Mutations in a minibinder directed at a DUF1934 protein

The target was a DUF1934 domain-containing protein from Bacillota: MPNKQKISVLIELYTTIDDDGQKESYKSKQTGVLYKKGNIDVLTFEEVAEDASVVKNLVTIQPDKVSLKRSGNLSMNQQFHVNKATENVLKHPYGNLHMETFTTAIVYEPLTPARNGSLQIVYDVKLNGQQVRQQKIDLIMKEVDMA

The starting binder was a 66-residue minibinder: ESFSKESLKALVKPADSMVPVEIFFFIQLVRSYIDSGDEEEKKELKKEEKLLRKILRKKEEKQEKQ

This is the structural model for those sequences.
């Protein structure tokens, strides 16, 4: 049996930074597509500015690791691997940003007909060798009708 | 290659036309460098961070209205 499945979803994404007790967050709400194939879930969605510039997101979810790839005006491939340090370079026309990520937790509840999907990632980030800050991604997927 | 001091101090003007996630990374970047400069540079970077956050909140509020 083919095990590839394509589901239209509404995505709510929060990214939170804890900076010495002062929390800052970024929220987005987008439509996208969830692909299920084998033990891998792949989520795609786009963030679009008013001037039509675009950042495309591809999230690949595996049992013990997640990758977040962004492309467009901003390019990056951030890897989240529980209890491991990973590195990537964020590329932007104004300059590059070296990122070191240490992931402490990944909690994934897959989307099913019975409940919304959710992905939580807790991690520390060091940018260009600077101060480490704790961050958290909270992503919620809600199935929507295609027709 | 890396963000220069000049680039770090010039992020607010282009931020109005950017995707919100770009601004979010710029805020993180500016925060990362605040304590590395002298007092004048620290003051400039804190001001820039504050302005970038204001732009980001404005864009997030616009999303919520839609």
């Amino acid at each position: 049996m083919p095990n590839k499945q394509k589901i239209s979803v509404l995505i709510e994404l929060y990214t939170t930074i804890d900076d010495d007790g002062q929390k800052e967050s970024y929220k987005s709400k987008q439509t996208g597509v969830l692909y299920k194939k084998g033990n891998i879930d792949v989520l795609t969605f786009e963030e679009v500015a008013e001037d039509a510039s675009v950042v495309k997101n591809l999230v690949t979810i595996q049992p013990d690791k997640v990758s977040l790839k962004r492309s467009g005006n901003l390019s990056m491939n951030q890897q989240f691997h529980v209890n491991k340090a990973t590195e990537n370079v964020l590329k932007h026309p104004y300059g590059n940003l070296h990122m070191e990520t240490f992931t402490t937790a990944i909690v994934y509840e897959p989307l099913t007909p019975a409940r919304n999907g959710s992905l939580q990632i807790v991690y520390d980030v060091k940018l260009n060798g600077q101060q480490v800050r704790q961050q958290k991604i909270d992503l919620i997927m809600k199935e929507v009708d295609m027709a | 290659e890396s963000f220069s001091k000049e680039s770090l101090k010039a992020l607010v003007k282009p931020a109005d036309s950017m995707v919100p996630v770009e601004i979010f990374f710029f805020i993180q970047l500016v925060r990362s460098y605040i304590d590395s400069g002298d007092e004048e540079e620290k003051k400039e970077l804190k001001k820039e961070e504050k302005l970038l956050r204001k732009i980001l909140r404005k864009k997030e509020e616009k999303q919520e209205k839609q």

The site consisted mainly of target strands, with hydrophobic residues such as Ile17, Leu90 and Met99, charged ones such as Glu24 and Arg133, and a loop bearing Tyr94. All structures and outcomes were predicted by computation, and none was measured. Each round modified the best design so far, called the reference.

1. Introduced into the starting binder, E1N+Y33L+D35K produced no net change in predicted binding. Binder Asn1 kept the backbone hydrogen bond to target Asn96. In helix 3, Leu33 lost the tyrosine's contacts with target Asn128 and Gln130, and Lys35 only grazed target Gln131, to which the aspartate had hydrogen-bonded. The reference was unchanged.

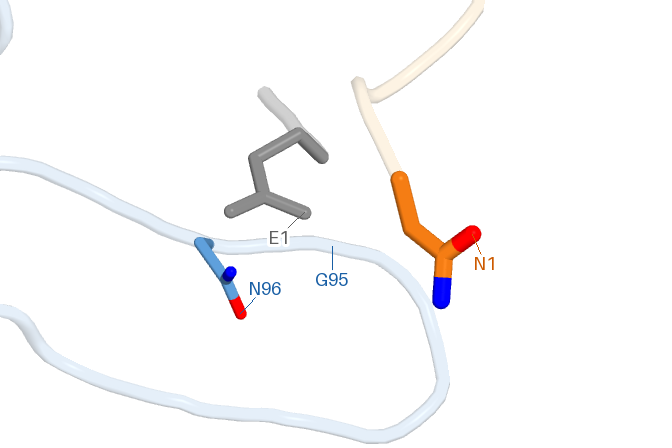
E1N beside target Gly95 and Asn96, with the old side chain gray, the new one orange and target residues blue. Dashes in these pictures mark polar contacts in a single prediction; some don't hold up in repeat predictions, and the text doesn't count them.

2. In terms of predicted binding, D16K+R53K was an improvement and became the reference. Binder position 16 made no steady contact as either residue. Lys53, in helix 4, kept the salt bridge to target Glu24 but lost the arginine's packing there. Elsewhere, binder Asp35 gained a salt bridge to target Arg133, although the mutated residues' own contacts did not explain the gain.

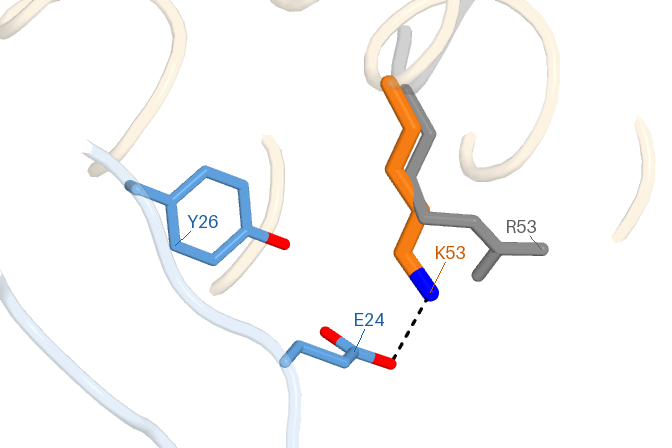
R53K with target Glu24 and Tyr26.

3. With F24L+S32D+D35K engineered into helix 3, the target was predicted to find the binder a tighter partner, and all three were carried forward. Leu24 still packed against target Thr15 and Ile17 but lost Tyr26. Asp32 retained the contact with target Gln130 and added a salt bridge to Arg133. Lys35 gave up the aspartate's bridge to that arginine and hydrogen-bonded to target Gln131. Moving the acid may have paired the charges better, but no mutation was isolated.

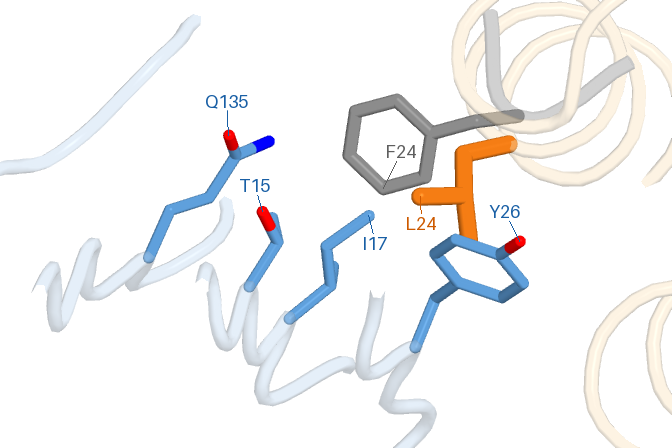
F24L among target Thr15, Ile17, Tyr26 and Gln135.

4. With E1H+Q63E, the binder was expected to hold the target much as before, so the reference stood. His1 preserved the backbone bond to target Asn96, which needs no particular side chain. Glu63, in helix 4, lost the glutamine's hydrogen bond to target Tyr26 and its packing against Lys29, but still contacted Ser28 and the Lys29 backbone.

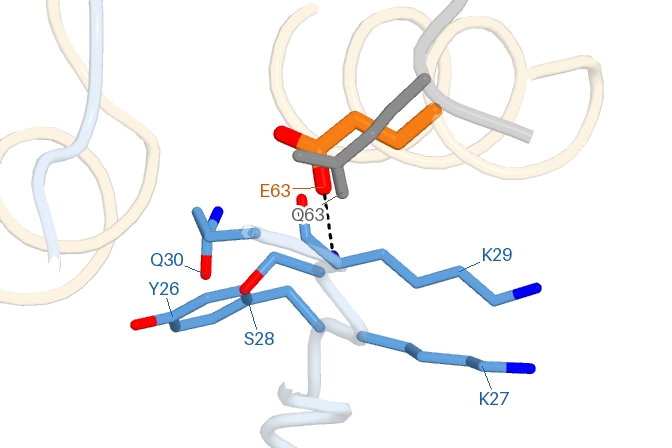
Q63E beside target Tyr26 through Gln30.

5. The F3H+K35E variant, modelled with the target, was seemingly a weaker binder and was dropped. Phe3, in the binder's N-terminal loop, had lain against target Tyr94, Gly95, Asn96 and Leu97. The more polar His3 made no steady contact, and the backbone bond from binder Glu1 also disappeared. Glu35 lost the hydrogen bond to target Gln131. Release of the loop was a plausible cause, though either mutation could have contributed.

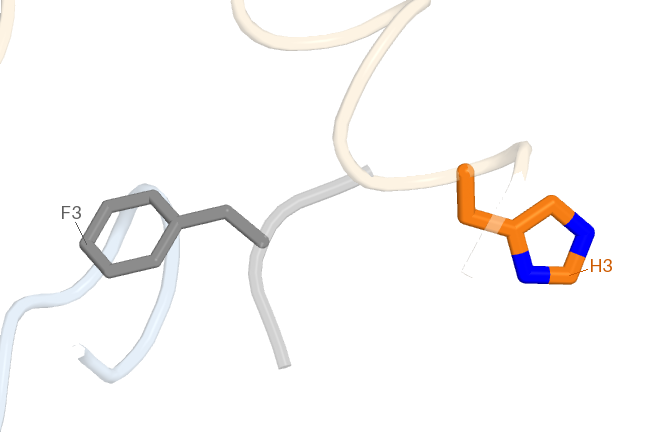
F3H, with the old binder laid onto the new pose and no target residue close enough to draw.

6. Introduced into the reference, F3W+P14Q+E22W left predicted binding about the same and was not retained. Trp3 packed against target His92 and Tyr94 through Asn96, and Gln14 added a hydrogen bond to Tyr94. Trp22 exchanged hydrogen bonds with target Asn73 and His92 for broader packing on Arg70, Leu74, Met76 and Leu90. Binder Leu11 and Met18 lost contact with target Tyr94, so gains and losses may have cancelled.

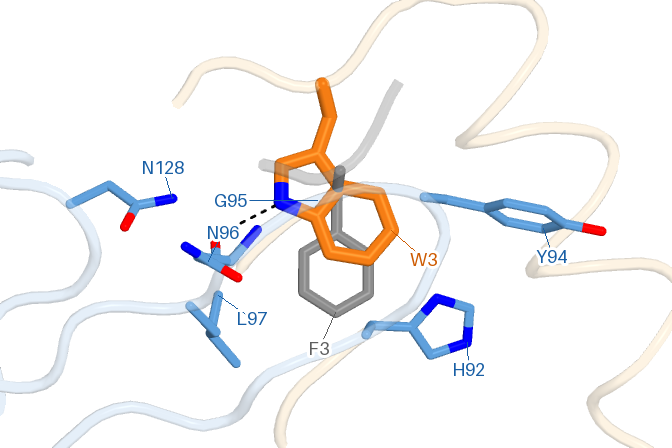
F3W near target His92, Tyr94 through Leu97, and Asn128.

7. For predicted binding, K16R+Q28M was neither a gain nor a loss, and the reference remained. Arg16, like the lysine, only brushed target Glu50. Met28, in helix 3, kept the glutamine's contacts with target Ile17, Leu127 and Arg133, and replaced its hydrogen bond to Gln135 with packing. Side-chain reach therefore appeared to matter more here than polarity.

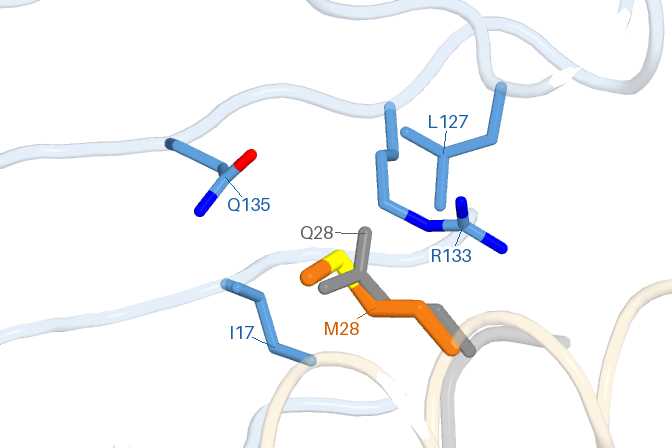
Q28M among target Ile17, Leu127, Arg133 and Gln135.

8. Adding P20I+L56I gave the target a tighter predicted partner, which became the reference. Ile20, early in helix 3, lost the proline's packing on target Tyr26 and only skimmed Lys27 and Ser28, while Ile56 stayed against Tyr26. Binder Val19, Val21 and Leu24 gained contacts with target Val48, Leu74 and Tyr26, respectively, although Leu24 left Ile17. The benefit may have come indirectly, from a resettling of the helix.

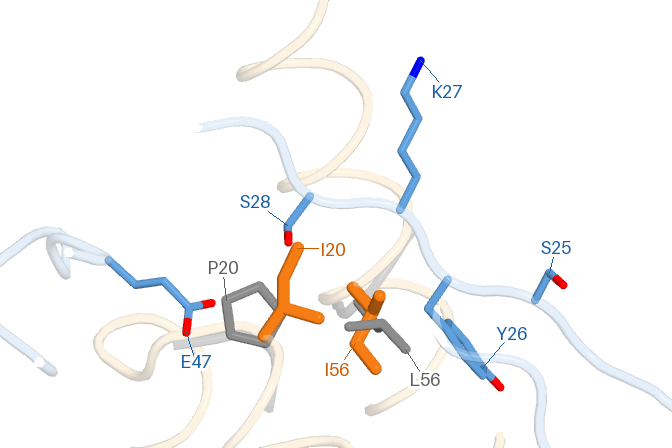
P20I and L56I near target Ser25 through Ser28 and Glu47.

9. With F25W+R57A+K59E, the binder was predicted to bind far less avidly, and the variant was discarded. Phe25, in helix 3, had packed against target Leu74, Met76, Leu90 and Met99. The bulkier Trp25 reached Arg70 and Leu97 but lost Leu74, and binder Leu11 and Phe26 left target Tyr94. Ala57 lost the arginine's contacts with target Ser25 and Tyr26, while position 59 stayed peripheral. Crowding at 25 and truncation at 57 were both possible causes.

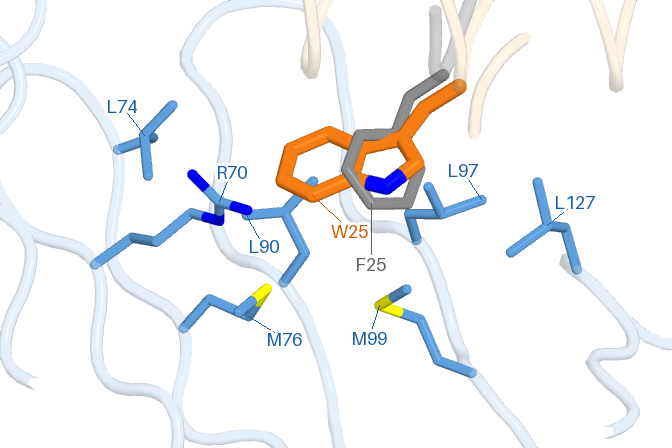
F25W among target Arg70, Leu74, Met76, Leu90, Leu97, Met99 and Leu127.

10. The modelled M18Y+Q28T variant appeared to bind more weakly and was set aside. Tyr18 only grazed target Tyr94, against which the methionine had packed, and binder Pro14 and Phe26 also lost that ring. The short Thr28 kept packing on target Leu127 and Arg133 but lost Ile17 and both hydrogen bonds. This fitted a need for length at 28, although the two effects were not separated.

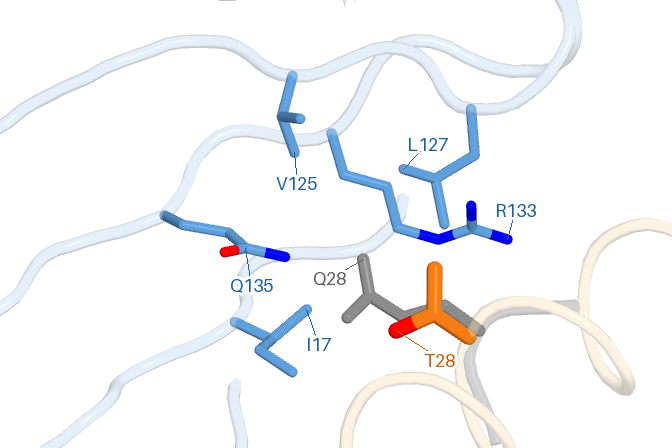
Q28T with target Ile17, Val125, Leu127, Arg133 and Gln135.

11. Introduced into the reference, F26H+L29W produced a large loss in predicted binding and was rejected. In helix 3, Phe26 had packed against target His92 and Tyr94, and Leu29 against Leu97 and Leu127. The variant could not be placed reliably, so its contacts were unknown. Added polarity at 26 or bulk at 29 may have disrupted this hydrophobic packing.

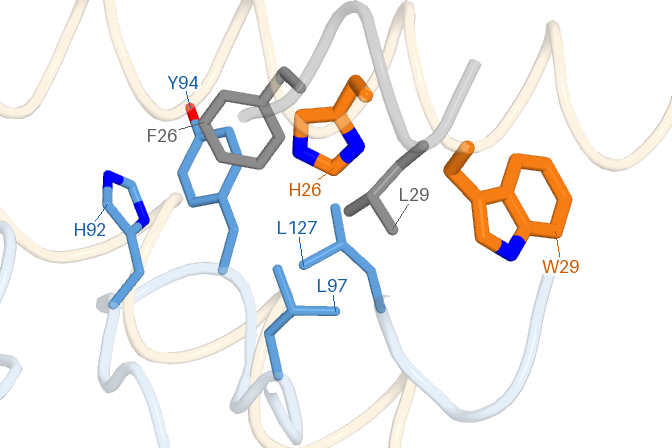
F26H and L29W, laid onto the earlier design's pose, with target His92, Tyr94, Leu97 and Leu127.

12. In terms of predicted binding, R57F+K59M+E60R was a step backward, and the reference was kept. In helix 4, Arg57 and Glu60 had hydrogen-bonded to the backbone of target Ser25 and Lys27, respectively. Phe57 and Met59 made no steady contact, and Arg60 only brushed the strand. Binder Glu64 also lost its salt bridge to target Lys29. The helix probably depended on such polar links.

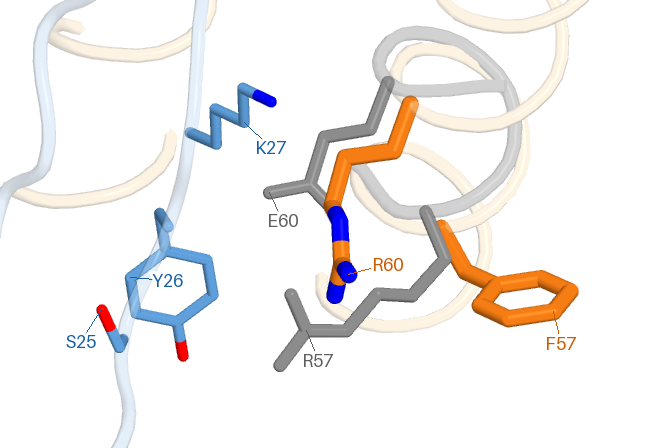
E60R and R57F beside target Ser25, Tyr26 and Lys27.

13. With A10H+E60Q built in, the target was expected to find the binder an essentially unchanged partner, so neither was adopted. Binder position 10 had no steady contact before or after. Gln60 preserved the hydrogen bond to the target Lys27 backbone, suggesting that this position did not need a negative charge.

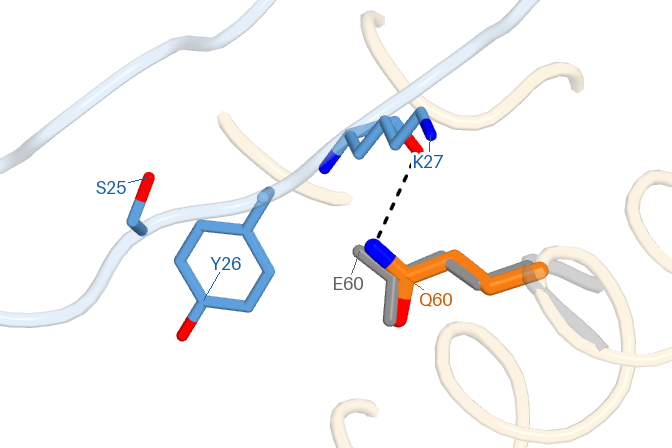
E60Q beside target Ser25, Tyr26 and Lys27.

14. With S2D+V19S, the binder was predicted to bind less avidly, and the reference stood. Asp2, like the serine, made only glancing contact with the target. Val19, in the loop before helix 3, had packed against target Glu47, Val48, Ala49 and Val55. The small, polar Ser19 kept only Glu47, so lost hydrophobic contact was the likely cause.

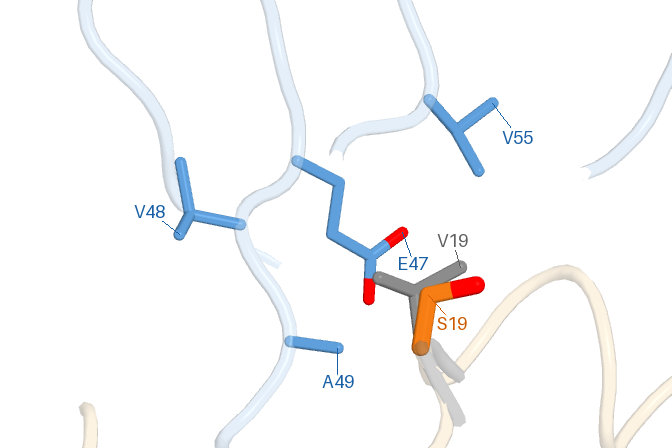
V19S with target Glu47, Val48, Ala49 and Val55.

15. The S2D+A10H variant seemed no different as a binder in the model and was not kept. Asp2 again grazed target Gly95 and Asn96, and His10 stayed off the interface. This tolerance of S2D pointed to V19S as the source of the loss in round 14.

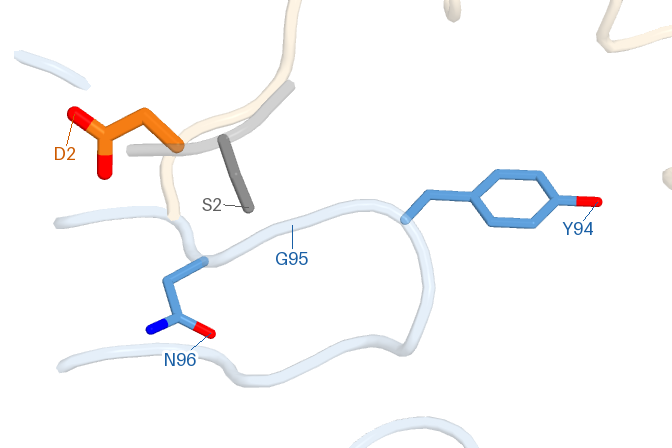
S2D near target Tyr94, Gly95 and Asn96.

16. Introduced into the reference, F3L+L29Q+E64L caused a large drop in predicted binding and was discarded. It removed the ring lying against target Tyr94 through Leu97, put a polar group where binder Leu29 had met target Leu97 and Leu127, and deleted the acid bridging target Lys27 and Lys29. No dependable pose emerged, and the loss could not be assigned to one mutation.

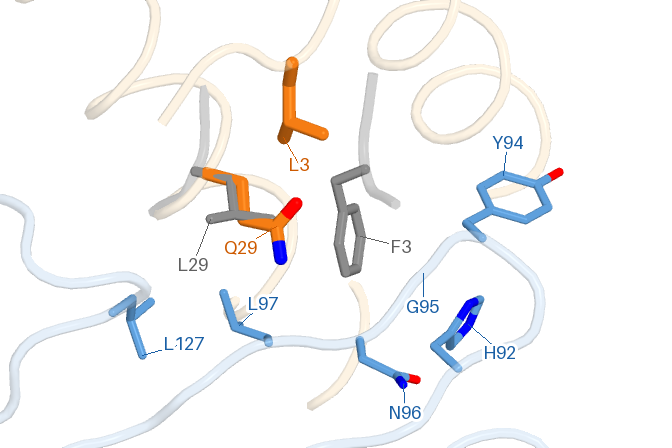
F3L and L29Q, laid onto the earlier design's pose, with target His92, Tyr94 through Leu97, and Leu127.

The best design, from round 8, carried D16K+P20I+F24L+S32D+D35K+R53K+L56I and was predicted to bind far better than the starting binder, with a confidently modelled interface: ESFSKESLKALVKPAKSMVIVEILFFIQLVRDYIKSGDEEEKKELKKEEKLLKKIIRKKEEKQEKQ

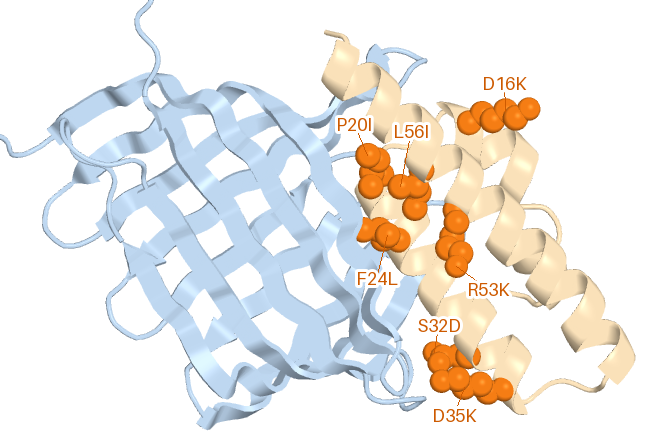
The final complex, with the target pale blue, the binder pale orange and side chains that differ from the start as orange spheres.

The predictions favored a hydrophobic center on the binder: Phe25 against target Leu74, Met76, Leu90 and Met99, Phe26 against His92 and Tyr94, and Leu29 against Leu97 and Leu127. Around it, they favored a large aromatic residue at binder position 3, Met18 on target Tyr94, a nonpolar Val19, aliphatic residues at 20, 24 and 56, and a long side chain, glutamine or methionine, at 28.

At the rim, they favored complementary polar groups: binder Asp32 for target Arg133, Lys35 for Asp19, Asp20 and Gln131, Lys53 for Glu24, and Glu64 for Lys27 and Lys29. Arg57 and either glutamate or glutamine at 60 supplied hydrogen bonds to the target backbone. Binder positions 1, 2 and 10 tolerated the substitutions tried.

The changes to avoid, mostly inferred from combined mutations, were tryptophan at 25 or 29, more polar residues at 3, 19, 26 or 29, a short side chain at 28, and loss of the polar links from helix 4.